# An antibody against the helices and loops of a SleB domain

The surface covered by this antibody Fv is a stretch of helices, bordered by a loop and a short strand, where glutamates and arginines lie alongside aromatic side chains. It belongs to a cell wall hydrolase SleB domain-containing protein from Azospirillum sp. 51_20.

Target: MTDRDIEIMAKTIYGEARGEGEEGMEAVACVIMNRYNARKWFTGYREEYGVKIPGIAETCLKPRQFSCWNRKDPNFGLLQKVDGQDPVFAFCLNLAARAVAGRLEDFTNNATFYHTRAIRPKWAAHKSPCYEAGNHLFYNDID

Starting Fv: VH: EVQLVESGGGLVKPGGSLRLSCAASGYTSSNARIHWVRQAPGKGLEWIGYIRFKIDRSHYNEKFKTRFTISVDKAKNSAYLQMNSLRAEDTAVYYCTRFVWRIEDRDYWGQGTLVTVSS VL: DIQMTQSPSSLSASVGDRVTITCRASEDILIFLAWYQQKPGKVPKLLIYDSKKLQTGVPSRFSGTGSGTDYTLTISSLQPEDVATYFCQQSTSRSTTFGQGTKLEIK

This is the structural model for those sequences.
């Protein structure tokens, strides 16, 4: 676990949920860790000495998984500028540090997906959320 | 702002039971951890357990797990500490506490409620 | 359960003295340690969280250090209003443990 994992995870939480309050940001942190631990297609990997190693940062940066990392996303530029003087980002850094250290309790019922209430993606059709926080609905049964 | 108020303390005989209440008010995250902590007269702080308010999930100090139960009533925005088989050494001030945010937020403690276990 | 041992149990010091209180955890708690102050007749008050981060409104004479199992609270220049009992606290996702407390008095 590295400072890079903490920074990238904190930026992901910030970009995805900075306006969702403590609970909303913690829920996104749970999704990131659940994806990292699941060892499925949405888990990110890096290669070291010819071996694939799962990574928290790689899980966050996996293409098309967290939209705040898309160059066209409104949050992308903000992620390039934000630092620990921003109180919300300082919260995200602390939350990420606890998660990377294995000190984050999952309270989302093992959620691995979420969307805003304003949309209904095709993958959520005919599914029931397992958790909700702020403007997000969370799911644990998406393949 | 968040405010916590404990109630339900009093005098009870050994072997008896008592239920303490922690009423929460103010704007809050619904999934905060509500902790119960006690302090015997002239002694230190002893953690009893906590409950995640929104999901009704609790964790306990092993010392109390068989005699004490933490629960919530979401409609009343309250948490409870049920104490059974009380002993003289359970005499203490009982506090409820919670965190909301670490950014510029402070810890929140109730004023405490005294439980006296005496013949 | 993680045990937290504070040292000393009590101490007396003069105004202006540098005061050091230590806390040892029975296992690695990384940096997730807090320090609380409880003045006589009052509820506890958070001073320091995450080992060294000063809570808003706490005077800068208070500081914290440590990682792993060994942690220290320092008061750089003791003031009369610092008469209190001080507690360390660790928190995991499932448990919280307080140290037994250190009673600080002014000579």
């Amino acid at each position: 676990m590295t400072d890079r994992d903490i920074e990238i995870m904190a930026k992901t939480i910030y970009g995805e949920a900075r306006g969702e309050g403590e609970e909303g940001m913690e829920a996104v942190a749970c999704v990131i860790m659940n994806r990292y631990n699941a060892r499925k297609w949405f888990t990110g990997y890096r290669e070291e000495y010819g071996v694939k190693i799962p990574g928290i940062a790689e899980t966050c940066l996996k293409p098309r998984q967290f939209s705040c990392w898309n160059r066209k996303d409104p949050n992308f530029g903000l992620l390039q500028k934000v630092d620990g003087q921003d109180p919300v980002f300082a919260f995200c850094l602390n939350l990420a540090a606890r998660a990377v250290a294995g000190r984050l309790e999952d309270f989302t019922n093992n959620a691995t997906f979420y969307h805003t209430r304003a949309i209904r993606p095709k993958w959520a059709a005919h599914k029931s959320p397992c958790y909700e926080a702020g403007n997000h609905l969370f799911y644990n049964d998406i393949d | 702002e968040v405010q916590l108020v404990e109630s339900g303390g009093g005098l009870v005989k050994p072997g008896g039971s008592l239920r303490l209440s922690c009423a929460a008010s103010g704007y809050t995250s619904s999934n905060a951890r509500i902790h119960w902590v006690r302090q015997a007269p002239g002694k230190g702080l002893e953690w009893i357990g906590y409950i995640r308010f929104k999901i009704d999930r609790s964790h306990y100090n092993e010392k109390f797990k068989t005699r004490f139960t933490i629960s919530v009533d979401k409609a009343k925005n309250s948490a409870y500490l049920q104490m059974n088989s009380l002993r003289a050494e359970d005499t203490a001030v009982y506090y409820c506490t919670r965190f909301v945010w670490r950014i510029e937020d402070r810890d929140y403690w109730g004023q405490g409620t005294l439980v006296t276990v005496s013949s | 359960d993680i045990q937290m041992t504070q040292s000393p149990s009590s101490l007396s010091a003069s105004v202006g003295d540098r005061v050091t209180i230590t806390c040892r955890a029975s296992e690695d708690i990384l940096i997730f340690l807090a320090w609380y102050q409880q003045k006589p007749g009052k509820v506890p008050k958070l001073l320091i969280y995450d080992s060294k981060k000063l809570q808003t409104g706490v005077p800068s004479r208070f500081s914290g250090t440590g990682s792993g199992t060994d942690y220290t609270l320092t008061i750089s220049s003791l003031q009369p209003e610092d008469v209190a009992t001080y507690f360390c606290q660790q928190s995991t996702s499932r448990s919280t443990t307080f140290g037994q407390g250190t009673k600080l008095e002014i000579k």

All structures and binding outcomes here came from a prediction model, not from experiments. Numbering runs sequentially along each chain. Binder residues are marked heavy or light, and each step was compared with the best design so far, the incumbent.

At the start, the heavy chain faced target E23, E26, F91 and E105, while the light chain lay along target N94, A97, R98 and R103.

## CDR-L2 and the heavy-chain loops

The first step, light S51A, left predicted affinity about the same. Neither serine nor alanine made steady contact with the target, so the hydroxyl probably mattered little. The starting design remained the incumbent.

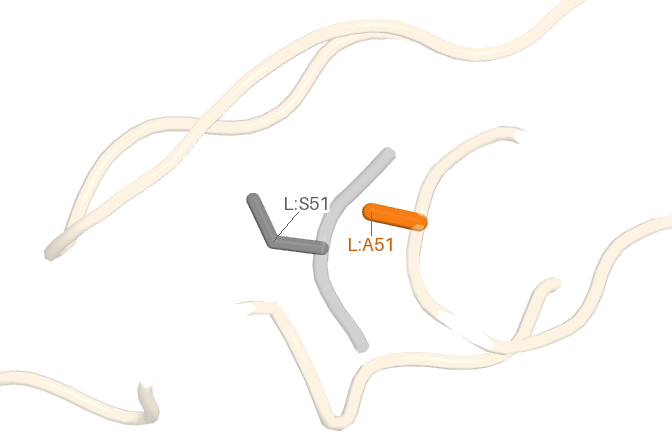
Light S51A, with the old side chain in gray and the new in orange; target residues, blue in these close-ups, are too distant to appear here. The close-ups each come from a single predicted structure, whose polar contacts are dashed; some don't hold up in repeat predictions, and the text doesn't count them.

Heavy N31S was predicted to weaken binding sharply. The CDR-H1 asparagine had rested against target E23 and hydrogen-bonded to target Y131. Serine may be too short to do both, but the model could not place the variant with confidence.

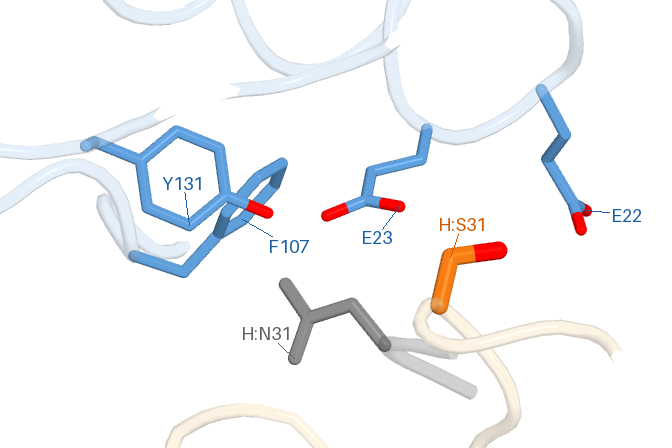
Heavy N31S near target E22, E23, F107 and Y131.

Heavy N31Y/R52A scored below the incumbent. In CDR-H2, heavy R52 had formed salt bridges with target E26 and E105 and leaned on target F107. The Fv now shifted, bringing the alanine against target E23 and the tyrosine against target E20, G21 and G134. Heavy R33 picked up target E26, but heavy K54 lost its salt bridge to target E23. Either mutation could have driven the move.

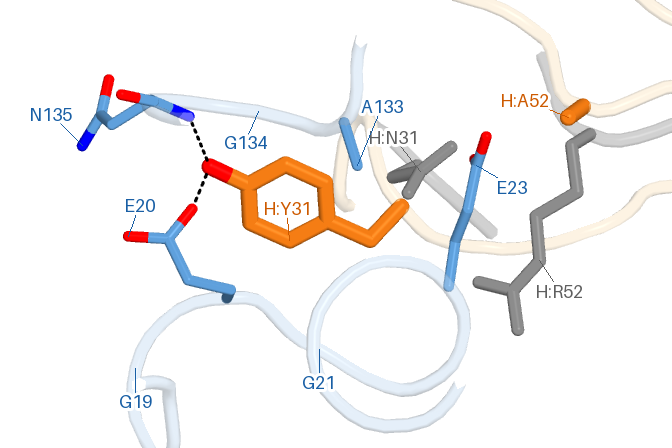
Heavy N31Y/R52A near target E20, G21, E23 and G134, with the old binder laid onto the new pose.

With heavy R52L/R57K, predicted affinity was far lower. Both arginines had paired with target E105, and heavy R57 had also bonded to the backbone of target D106. Leucine has no charge and lysine offers fewer hydrogen-bond donors, which may suit this acidic patch poorly. No reliable pose emerged.

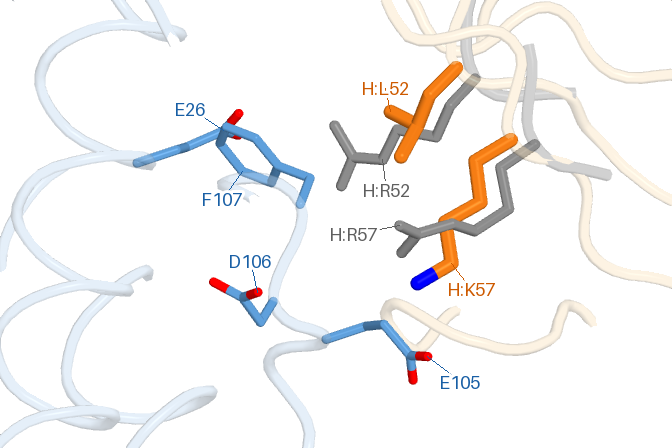
Heavy R52L/R57K beside target E26, E105, D106 and F107.

Heavy W101R made the Fv much less likely to bind, by the model. This CDR-H3 tryptophan had lain against target F91. The variant's placement was uncertain, though a long, positive side chain may be unwelcome between that ring and target R98.

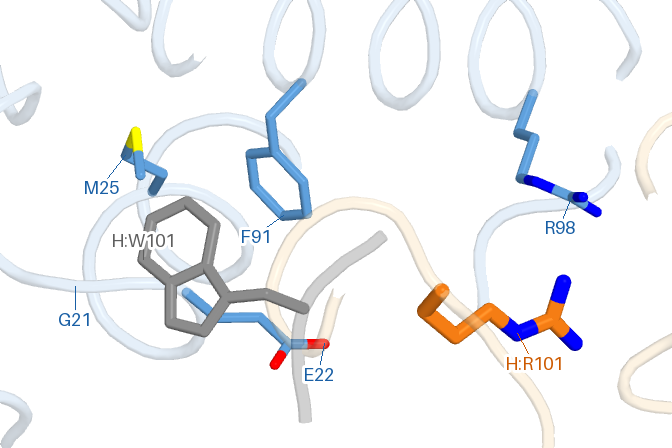
Heavy W101R laid onto the earlier pose, near target E22, F91 and R98.

## The R103 loop and the F91 helix

Predicted affinity increased with heavy R33K/light S93A, which became the incumbent. Heavy R33 had made a salt bridge with target E105, whereas the lysine only grazed it. In CDR-L3, the alanine kept the serine's contacts with target R103 and E105 and added target L104. A closer fit to that loop is plausible, but the two mutations were never separated.

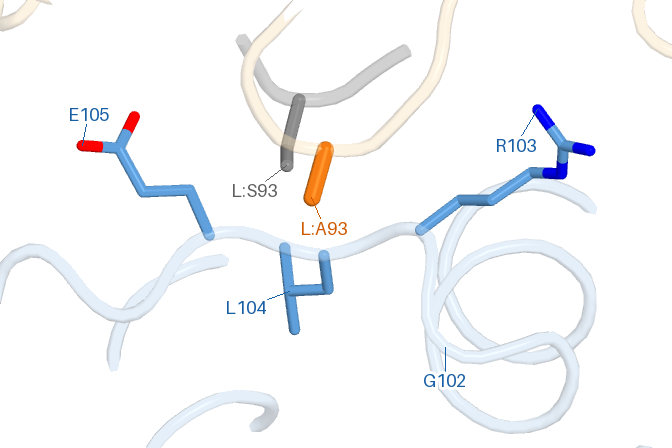
Light S93A against target R103, L104 and E105.

Next came heavy K54R with light I31F/T92L, a combination predicted to strengthen binding. Heavy K54 had paired with target E23 and bonded to the backbone of target E132. Arginine, with its broader charged tip, kept both and added a salt bridge to E132, though it no longer rested on target Y131.

Light I31 had made no lasting contact, but phenylalanine reached target N94 and A97. Light T92 had only brushed target R103, while leucine lay against target R98 and R103 and bonded to R98 through its backbone. Elsewhere, light E27 gained a salt bridge to target R103, and heavy N31 lost its bond to target Y131. Any of the three mutations may have helped, and all were carried forward.

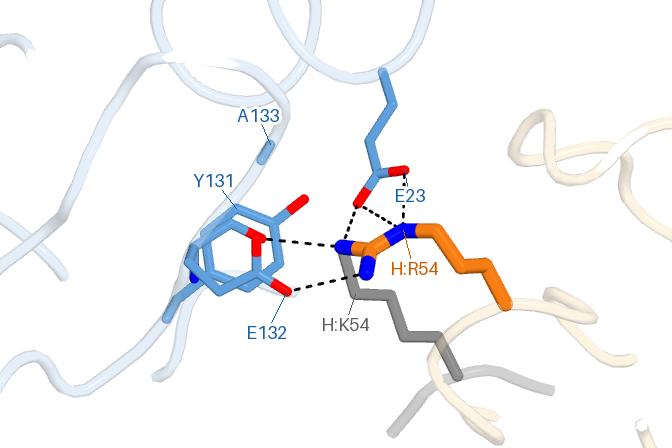
Heavy K54R with target E23, Y131, E132 and A133.

Heavy W101S scored above the incumbent and replaced it. By then the tryptophan touched target E26, F91, L95 and R98. Serine retained only F91 from that set, but formed a hydrogen bond with target E22. Given the earlier arginine result, this site seems to tolerate tryptophan yet prefer something small, neutral and polar.

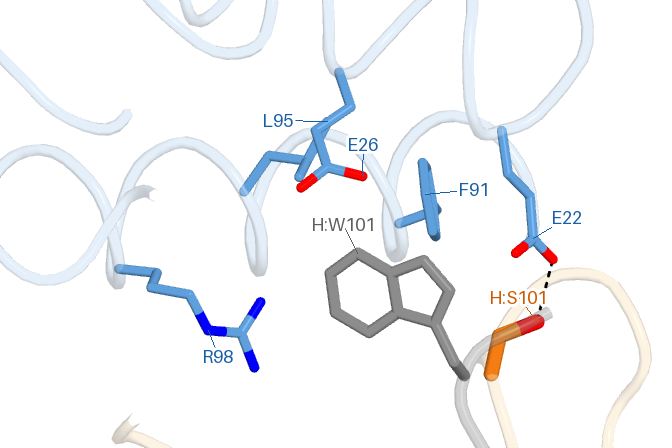
Heavy W101S among target E22, E26, F91, L95 and R98.

## CDR-H2, CDR-H3 and the light-chain face

Heavy Y50N/I55V lowered predicted affinity. The tyrosine had hydrogen-bonded to target E105, which the shorter asparagine did not reach. Valine kept the isoleucine's contact with target Y131 but lost target F107. New bonds from CDR-H1 to target E23 and E105 apparently did not make up for the losses.

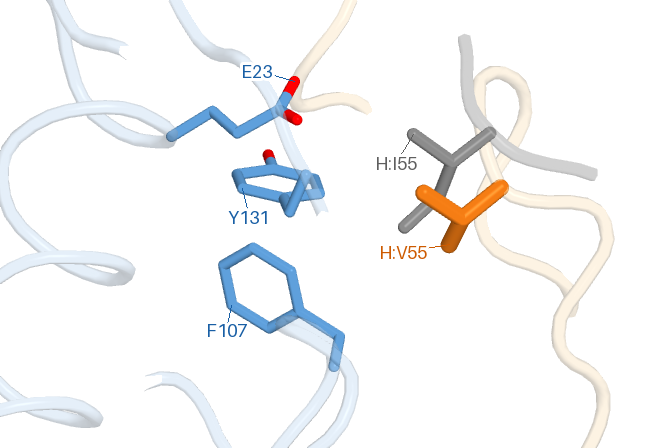
Heavy I55V near target E23, F107 and Y131.

Heavy R102Y with light F31Q/F32R scored far below the incumbent. Heavy R102 had covered target A90 and F91, and tyrosine kept only F91. Light F31 and F32 had both lain over target N94 and A97, with F32 also touching R98. Glutamine made no steady contact, and the new arginine, although bonded to target N94, sat close to the like charge of target R98. Repulsion and lost packing probably both contributed, and heavy S101 and I103 also came away from target F91.

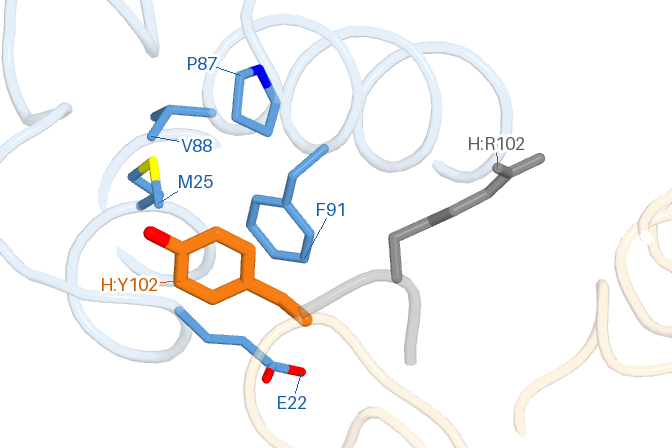
Heavy R102Y near target P87, V88 and F91, with the old binder laid onto the new pose.

For heavy S101Y with light E27K/D50G, predicted affinity decreased steeply. The original residues had bonded to target E22, R103 and N94, respectively. Charge reversal opposite target R103 is one suspect, as are the missing carboxylate and the added bulk. The pose was too uncertain to tell.

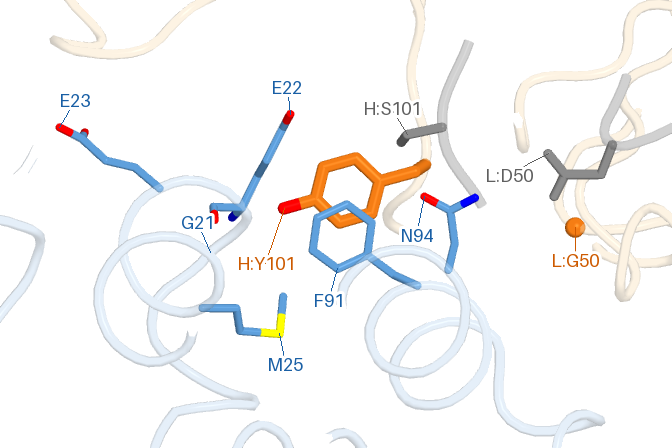
Heavy S101Y and light D50G near target E22, M25, F91 and N94.

Heavy R54F alone left the Fv far less likely to bind, according to the model. The arginine's salt bridges to target E23 and E132 vanished, along with its backbone bond, and phenylalanine found no steady partner. Since lysine had also paired with E23, positive charge appears to be what this position needs.

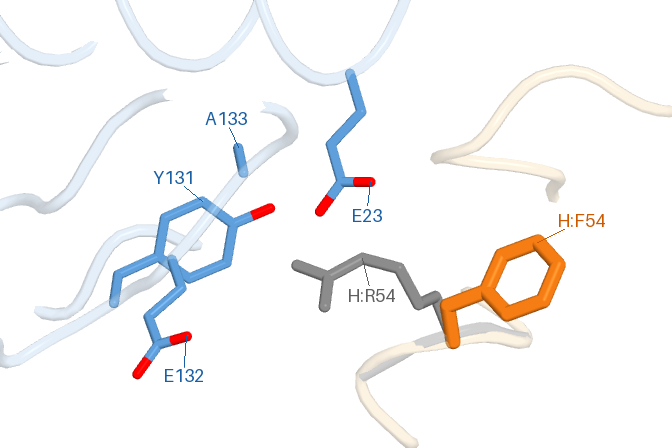
Heavy R54F near target E23, Y131 and E132.

Light E27L/F32W was predicted to weaken binding greatly, and gave no dependable pose. Leucine could not reproduce the glutamate's salt bridge to target R103. Tryptophan may also have been too large for the phenylalanine's place against target N94, A97 and R98.

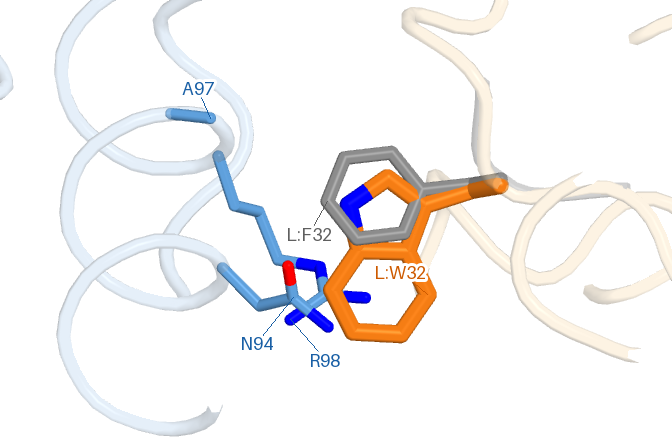
Light F32W laid onto the earlier pose, beside target N94, A97 and R98.

Predicted affinity was much lower for heavy I103V with light L30Y/L92N. Heavy I103 had nestled against target E22, V88 and F91, light L30 had skimmed target A97 and A101, and light L92 had lain along target R98 and R103. Valine and asparagine offer less nonpolar surface, while tyrosine adds bulk. With no trustworthy placement, the contacts cannot identify the cause.

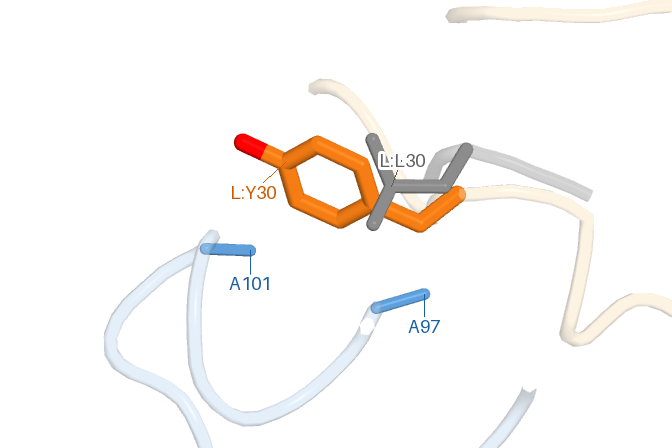
Light L30Y laid onto the earlier pose, near target A97 and A101.

## The whole interface

The best design carried heavy R33K/K54R/W101S and light I31F/T92L/S93A. It scored far above the start, and its interface was predicted with confidence.

Final Fv: VH: EVQLVESGGGLVKPGGSLRLSCAASGYTSSNAKIHWVRQAPGKGLEWIGYIRFRIDRSHYNEKFKTRFTISVDKAKNSAYLQMNSLRAEDTAVYYCTRFVSRIEDRDYWGQGTLVTVSS VL: DIQMTQSPSSLSASVGDRVTITCRASEDILFFLAWYQQKPGKVPKLLIYDSKKLQTGVPSRFSGTGSGTDYTLTISSLQPEDVATYFCQQSLARSTTFGQGTKLEIK

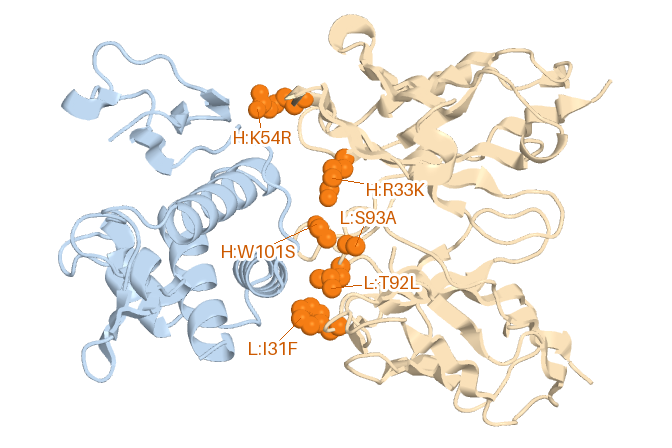
The final complex, with the target in pale blue, the binder in pale orange and side chains changed from the start as orange spheres.

The predictions favor positive charge facing the target's glutamates: heavy R54 at E23 and E132, and heavy R52 at E26 and E105, supported by heavy Y50 and light R94 at E105. Heavy I55 and R57 cover target F107. Around target F91, the favored arrangement is a small hydrogen-bonding residue at heavy 101, with heavy R102 and I103 providing the packing.

Along the target's helix and loop from N94 to R103, the model prefers phenylalanines at light 31 and 32, leucine at light 92, and acidic partners in light D50 and E27, though support for these comes from combined mutations. It disfavors removing the CDR-H2 charges, shortening heavy N31 to serine and putting arginine at heavy 101. Positive side chains facing target R98 or R103 are probably best avoided too.